Side-chain changes in a minibinder against a terminase small subunit

The target was the terminase small subunit from Mycobacteriales.

Target sequence: MASSDFAPDATMPVPAPDGLGSSGTALWFGIANDYELRSDELRILEDACREADLIDALADRLEHEDLLITGSQGQTVINPLVGELRQHRSVLSTLLQRLKLSGDDGDSPEERSAQMRSLANRRWKRDGA

Starting binder sequence: QLSQTEQITLGLIEYLELEMEMEGYDPEVEEILEYARRNKGSEEVAEMLKKAVRILTQPGLEDNWDKAKEYLKEWMKKQ

Here is the predicted structure of the unmutated complex.
């Protein structure tokens, strides 16, 4: 049925590192399919992908805990997992900025953050082309 | 001097301000947070902020910030 007059595309995606979950895998291929990365950049990407999976794990845990808990002095405080989640989301943002994927001089932090979120949320840039 | 509700509200405002620093400035959200600061004793305000933070902390890498901002803006329209 299918004619194979053409060789398979030699630009196959770089394999994802072992042990990534769904978010880390989606981030890996969302970036590695669209950009040629040096080996040092691939290491940064791997760290970002593992941060994405950790963020999911913290959010899943927080979903099953109260947002407000009792602190060490008996007062109500915000669950520390809330702060840890934000901190790791900040680490992810920093790692993606180091890859310079939002690229233009003069981009506002809002524009860059939106571009990074768009990249993280897309599964396949090429699916609709 | 601060009641427990006031302390919680100020802590939730700080969290949302840090989130806005990371995600990008939005002047409408800033106005809502200032309203919340002026009304930090209100349990209704504390509950609104808790819901916004709960939206932010949902699993996944979706646009939770955009959803939280939409919630805040819609809540503010009813005031």
């Amino acid at each position: 049925m299918a004619s194979s007059d053409f060789a398979p595309d030699a630009t196959m995606p770089v394999p994802a590192p072992d042990g990534l979950g769904s978010s880390g895998t989606a981030l890996w291929f969302g970036i590695a399919n669209d950009y040629e990365l040096r080996s040092d950049e691939l290491r940064i990407l791997e760290d970002a992908c593992r941060e994405a999976d950790l963020i999911d794990a913290l959010a899943d845990r927080l979903e099953h805990e109260d947002l407000l808990i009792t602190g060490s002095q008996g007062q109500t405080v915000i669950n520390p997992l809330v702060g840890e989640l934000r901190q790791h989301r900040s680490v992810l943002s920093t790692l993606l900025q180091r890859l310079k994927l939002s690229g233009d001089d003069g981009d506002s932090p809002e524009e860059r953050s939106a571009q990074m979120r768009s990249l993280a949320n897309r599964r396949w840039k090429r699916d609709g082309a | 001097q601060l009641s427990q509700t006031e302390q919680i509200t100020l802590g939730l405002i700080e969290y949302l301000e840090l989130e806005m620093e990371m995600e990008g400035y939005d002047p409408e959200v800033e106005e809502i947070l200032e309203y919340a600061r002026r009304n930090k004793g209100s349990e209704e305000v504390a509950e609104m902020l808790k819901k916004a933070v709960r939206i932010l902390t949902q699993p996944g890498l979706e646009d939770n910030w955009d959803k939280a901002k939409e919630y805040l803006k819609e809540w503010m329209k009813k005031q």

All structures and changes in binding described here were predicted by computation, and none was measured in the laboratory.

The first variant combined Y25R, G60Y and E62L in the binder's loops. G60 had grazed target D56, while Y25 and E62 had no stable partner. Against the target, the variant was predicted to perform worse than the starting design, which remained the current lead. Y60 lay against target D56, D60 and W124 and hydrogen-bonded to D60, the new leucine brushed target N121, and R25 stayed free. The binder also shifted, perhaps to accommodate the tyrosine, but no single mutation could be blamed.

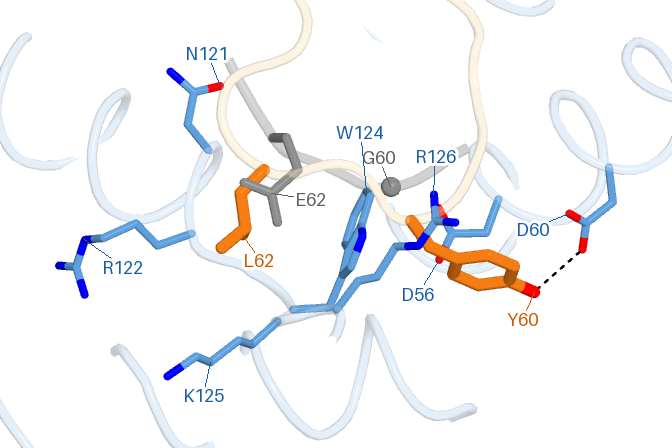
G60Y and E62L near target D56, D60, N121 and W124, with old side chains in gray, new ones in orange and target residues in blue. Each close-up shows one of several predicted models, with close polar atoms joined by dashes; the description keeps to bonds found in a majority of the models.

Q4F replaced a glutamine in the binder's first helix that touched and hydrogen-bonded to target T76. Carrying Q4F, the binder formed a weaker predicted interaction than the current lead. The ring hardly reached T76, the binder moved, and its I8 lost contact with the same threonine. Phenylalanine cannot supply the side-chain hydrogen bond, which may have helped position this end of the helix.

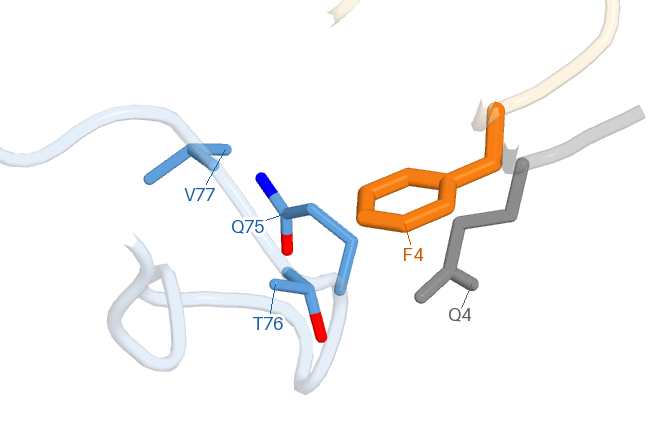
Q4F beside target Q75, T76 and V77.

M22I altered a first-helix methionine that rested on target R89 and S90. With M22I, the binder was predicted to hold the target less firmly. Isoleucine made only glancing contact with target R86 and R117. The shorter, branched side chain probably lacked methionine's reach.

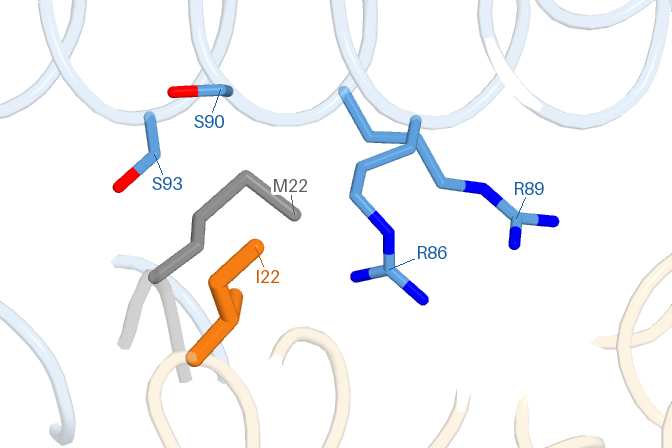
M22I beside target R86, R89, S90 and S93.

E62F put an aromatic ring in place of a binder loop glutamate that had no lasting contact. The computed result was a gain, and the variant became the current lead. F62 settled against L92 and L96 on a target helix. Nearby, binder L61 gained contacts with target A52 and I55, and the backbone of binder L56 hydrogen-bonded to target R89. The two target leucines apparently offered a nonpolar surface better suited to a ring than to a carboxylate.

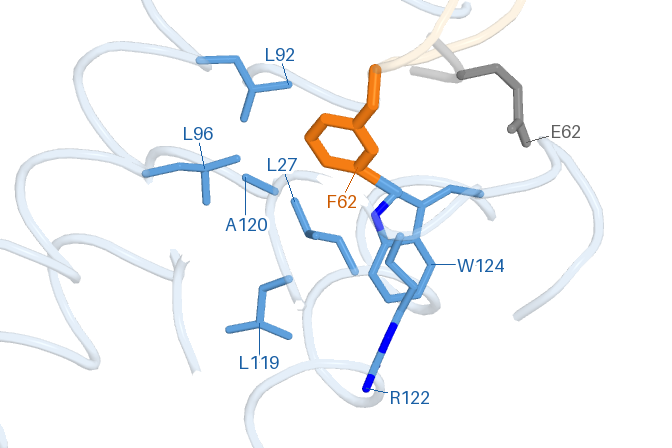
E62F near target L92, L96, A120 and W124, with the old binder laid onto the new pose.

R54Y changed an arginine in the binder's third helix that lay against target L67 and hydrogen-bonded to the backbone of target L62 and E65. The variant performed far worse than the current lead in the prediction. Tyrosine made neither bond and only skimmed L67, the binder shifted, and its N64 left target R89. Arginine's long reach and several hydrogen-bond donors probably suited the backbone carbonyls where the target helix gave way to a loop.

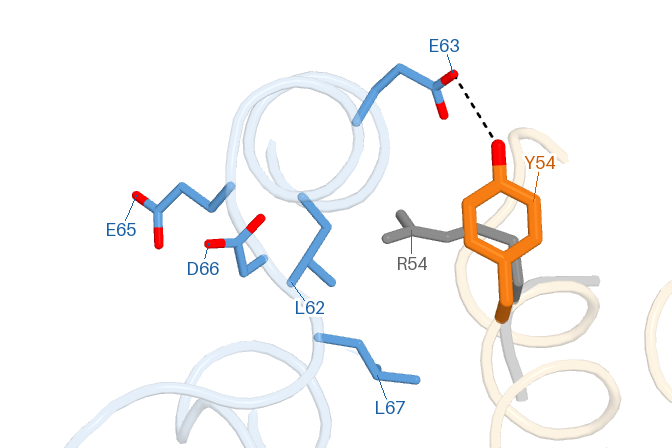
R54Y beside target L62, E65 and L67.

L61W enlarged the binder loop leucine that sat among target A52, I55 and L92. The modelled interaction roughly matched that of the current lead, and the mutation was not kept. Tryptophan retained I55 and L92, reached target W124 and hydrogen-bonded to target D56. Binder E19 gained a salt bridge to target R89, but the backbones of binder L56 and Q58 lost their bonds to it. Gains and losses may have cancelled.

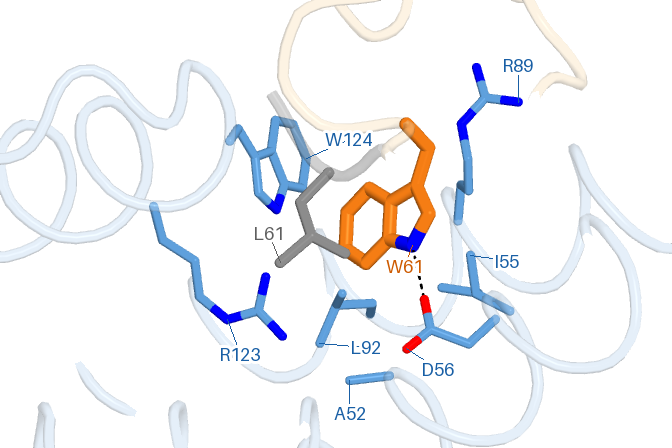
L61W among target I55, D56, L92 and W124, with the old binder laid onto the new pose.

V53F, L61Q and F62Y were made together. Binder V53 had touched target L67, L61 had touched target A52, I55 and L92, and F62 had touched target L92 and L96. With these mutations, the binder was expected to hold the target far less firmly. It could not be placed reliably, so no new contacts could be read. Adding polar groups at two nonpolar contacts while enlarging the valine was a plausible cause, although the effects could not be separated.

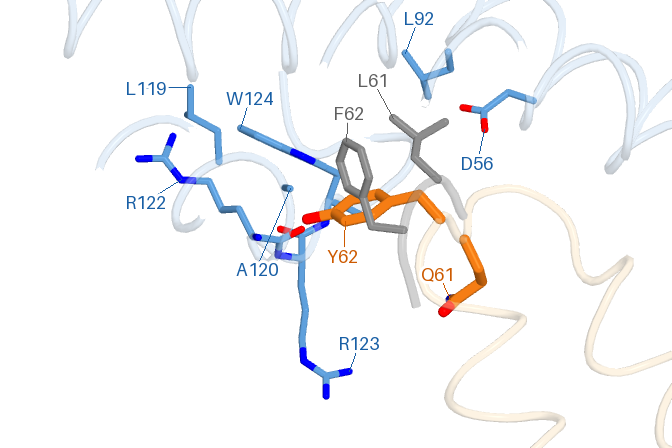
F62Y and L61Q near target D56, L92 and W124, with the variant laid onto the earlier design's pose.

G11F added a large side chain to the binder's first helix, where glycine had scarcely met target I78. The predicted outcome was a loss. F11 did rest on I78, but binder L12 lost its contact there, and binder Q4 lost its hydrogen bond to target T76. The ring seemed to make its contact at the expense of its neighbours.

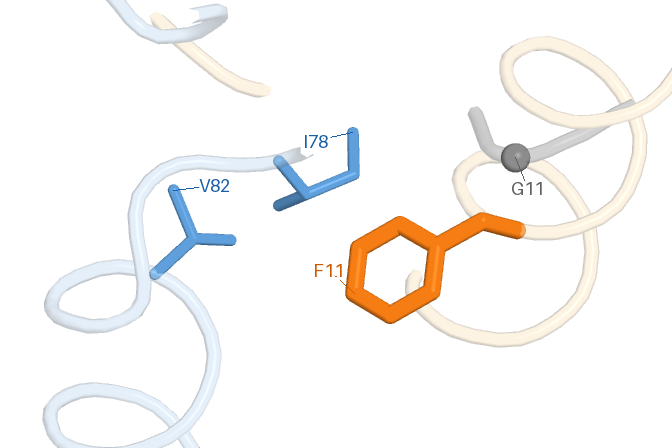
G11F beside target I78 and V82.

Another variant combined G11A, Y15E and L61S. Binder G11 had grazed target I78, Y15 had lain on target V82 and R86 with a hydrogen bond to the V82 backbone, and L61 had contacted target A52, I55 and L92. The variant was predicted to perform better than the current lead and replaced it. E15 touched I78 and V82 and formed a salt bridge with R86, whereas A11 only brushed I78 and S61 only brushed target W124. Binder Q7 bonded to the backbone of target T76 as Q4 lost its bond to that residue. The new charge pair was a plausible source of the gain, but Y15E was not tested alone.

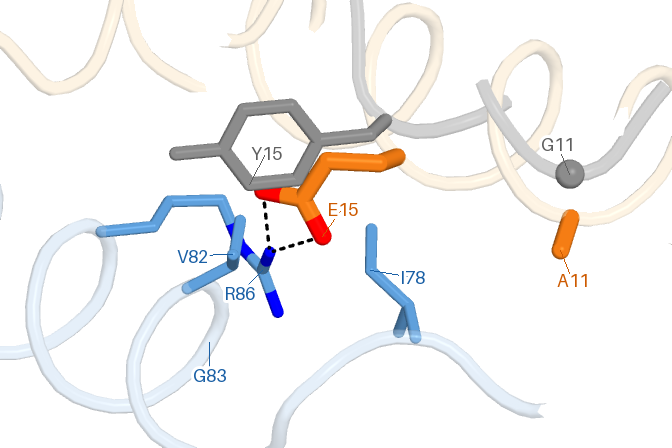
Y15E and G11A beside target I78, V82 and R86.

S61L restored the binder's leucine where serine had made only a faint contact with target W124. Carrying S61L, the binder formed a stronger predicted interaction and became the current lead. Leucine nestled among target A52, I55, L92 and W124, and the backbones of binder Q58 and G60 gained hydrogen bonds to target R89. Filling this nonpolar pocket probably steadied the loop, which suggested that the preceding variant had improved in spite of its serine.

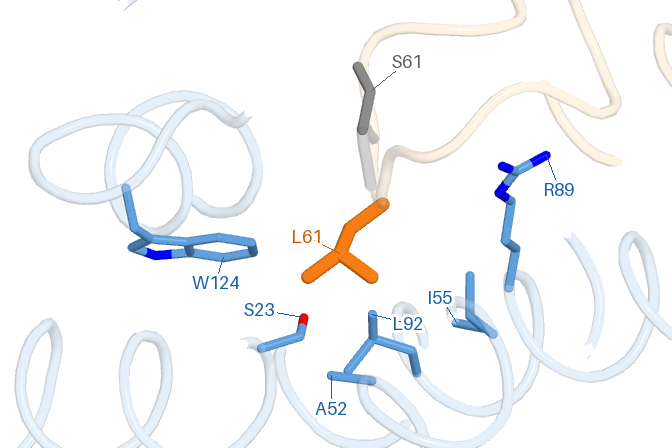
S61L among target A52, I55, R89, L92 and W124, with the old binder laid onto the new pose.

L12I exchanged a first-helix leucine, which leaned on the target's strand residue L68, for its isomer. With L12I, the modelled binder held the target about as firmly, and leucine was retained. Isoleucine also contacted L68, so this site appeared indifferent to where the side chain branched.

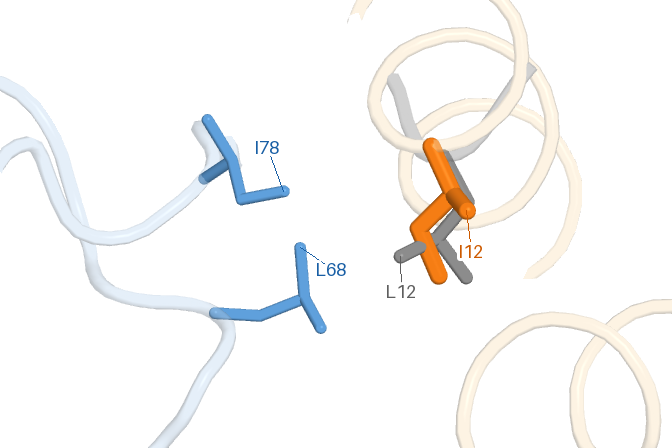
L12I beside target L68 and I78.

L18E introduced a negative charge where a first-helix leucine lay along target R86. The prediction was essentially no change, and the current lead stood. Glutamate rested on R86 without forming a salt bridge. Its methylene groups may simply have stood in for leucine, so a nearby opposite charge was no guarantee of a gain.

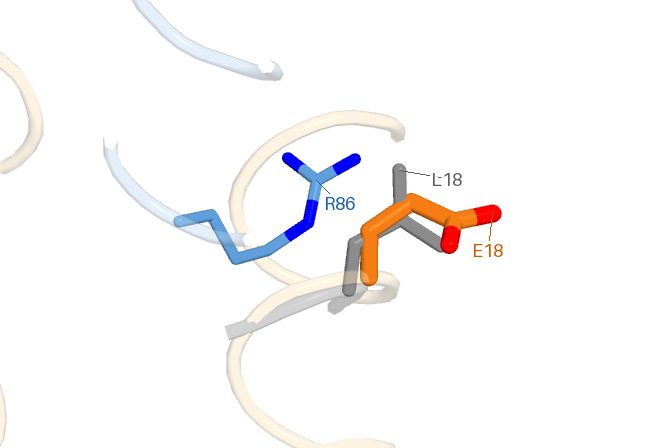
L18E beside target R86.

N64P replaced an asparagine, early in the binder's fourth helix, that touched and hydrogen-bonded to target R89. The variant was predicted to perform worse than the current lead. Proline hardly reached R89, and the backbone bonds from binder L56, Q58 and G60 to that arginine disappeared. R89 paired instead with binder E19 and E23. Asparagine had probably held it against the loop, an arrangement for which the salt bridges did not compensate.

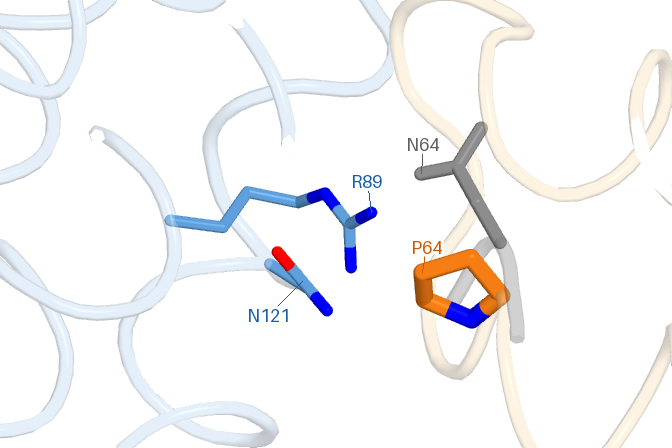
N64P beside target R89 and N121.

L12W, M22T and L61I came as a group. Binder L12 had touched target L68, M22 had touched target R86 and S90, and L61 had filled the pocket of target A52, I55, L92 and W124. The computed interaction was weaker than that of the current lead. W12 spread over target L67, L68 and I78, while T22 kept only S90. I61 touched target L92 and A120 and made backbone bonds to target R89 and N121, but left the rest of the pocket, and binder N64 lost R89. Shorter reach at binder position 22 and poorer filling at 61 may both have contributed.

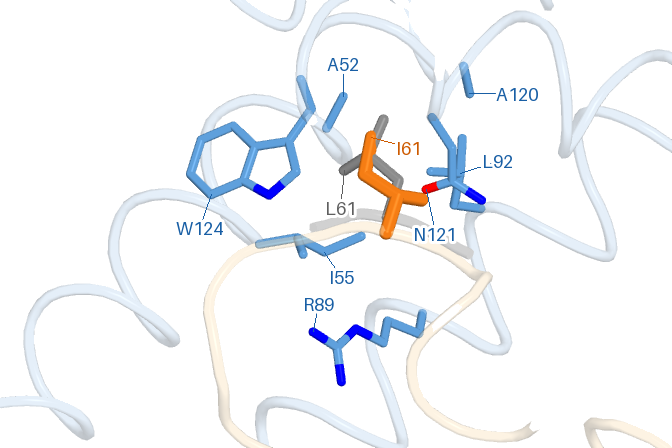
L61I among target A52, I55, R89, L92, A120, N121 and W124.

L56D changed a third-helix leucine whose backbone hydrogen-bonded to target R89. With L56D, the binder was expected to hold the target about as firmly, and the mutation was not adopted. Aspartate preserved the bond, presumably because it did not depend on the side chain. Binder N64 lost its hydrogen bond to R89, a loss perhaps offset by new contacts such as those of binder P59 with target A59 and E63.

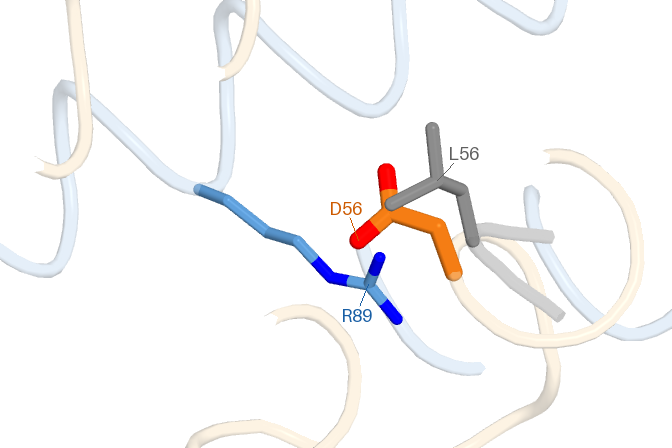
L56D beside target R89.

E15L, V53L and L56K were combined. Binder E15 had touched target I78 and V82 and paired with target R86, V53 had rested on target L67, and the L56 backbone had bonded to target R89. The predicted result was a large loss. L15 kept the nonpolar contacts but not the salt bridge, L53 touched target L67 and V82, and K56 retained the backbone bond. Binder L12, E19 and M22 lost contact with target L68, R86 and S90, respectively. Removing the charge pair may have loosened the first helix, although the bulkier L53 or a lysine near R89 could also have been responsible.

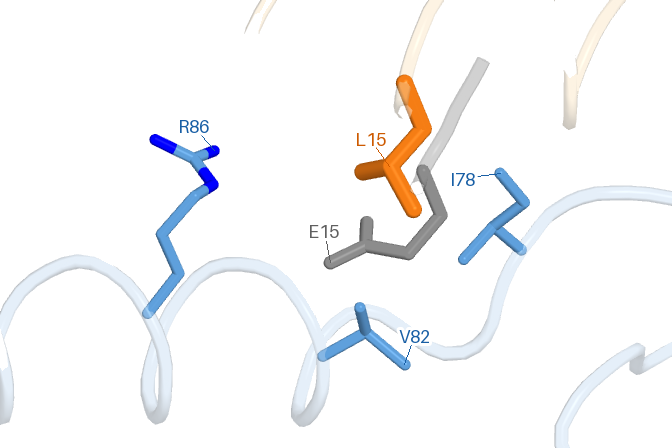
E15L beside target I78, V82 and R86.

E23K reversed the charge of a first-helix glutamate with no persistent target contact. The variant performed worse than the current lead in the prediction. Lysine found no partner either, yet binder M22 lost target S90, F62 lost target R117, and N64 lost its bond to target R89. Direct contacts did not explain the result, though repulsion from the target's arginines was possible.

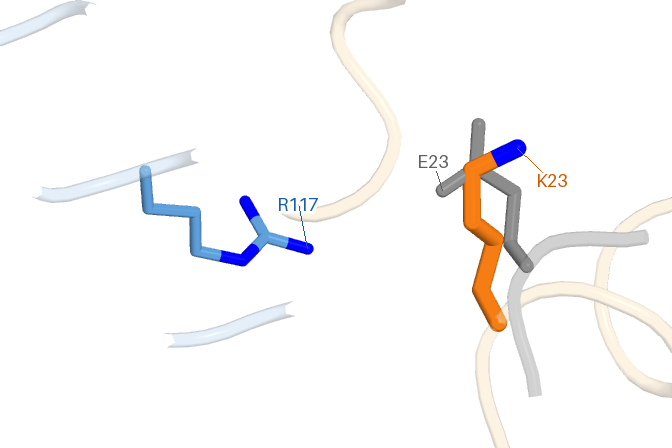
E23K with target R117.

The best design overall was the one produced by S61L. It differed from the start by G11A, Y15E and E62F, and was predicted to bind far better, through a confidently modelled interface.

Final binder sequence: QLSQTEQITLALIEELELEMEMEGYDPEVEEILEYARRNKGSEEVAEMLKKAVRILTQPGLFDNWDKAKEYLKEWMKKQ

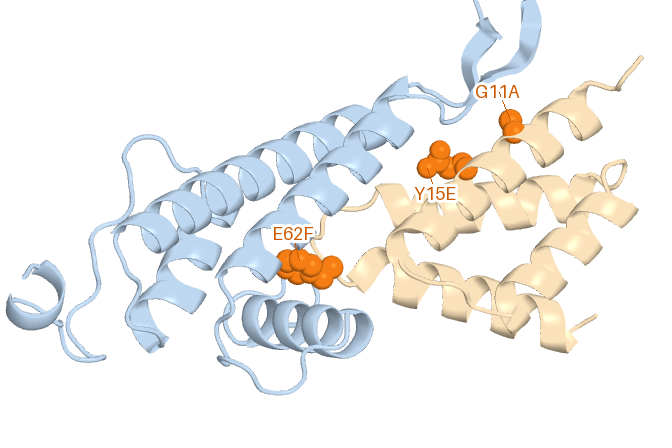
The final complex, with the target in pale blue, the binder in pale orange and the side chains that differ from the start as orange spheres.

The predictions favored a binder loop with substantial nonpolar side chains: leucine at 61, or equally tryptophan, against target I55, L92 and W124, and phenylalanine at 62 against target L92 and L96. They also favored arginine at binder position 54 for the backbone of target L62 and E65, and asparagine at 64, which joined the binder's backbone in holding target R89. On the first helix, the preferred design had a small residue at 11, an aliphatic one at 12 for target L68, glutamate at 15 opposite target R86, and a long, flexible methionine at 22, although the evidence for the glutamate came only from combined mutations. Binder positions 18 and 56 tolerated acidic residues without benefit. The predictions disfavored the aromatic replacements at binder positions 4, 11 and 54, a short branched side chain at 22, serine at 61, proline at 64, and a positive charge at 23 near this arginine-rich face of the target.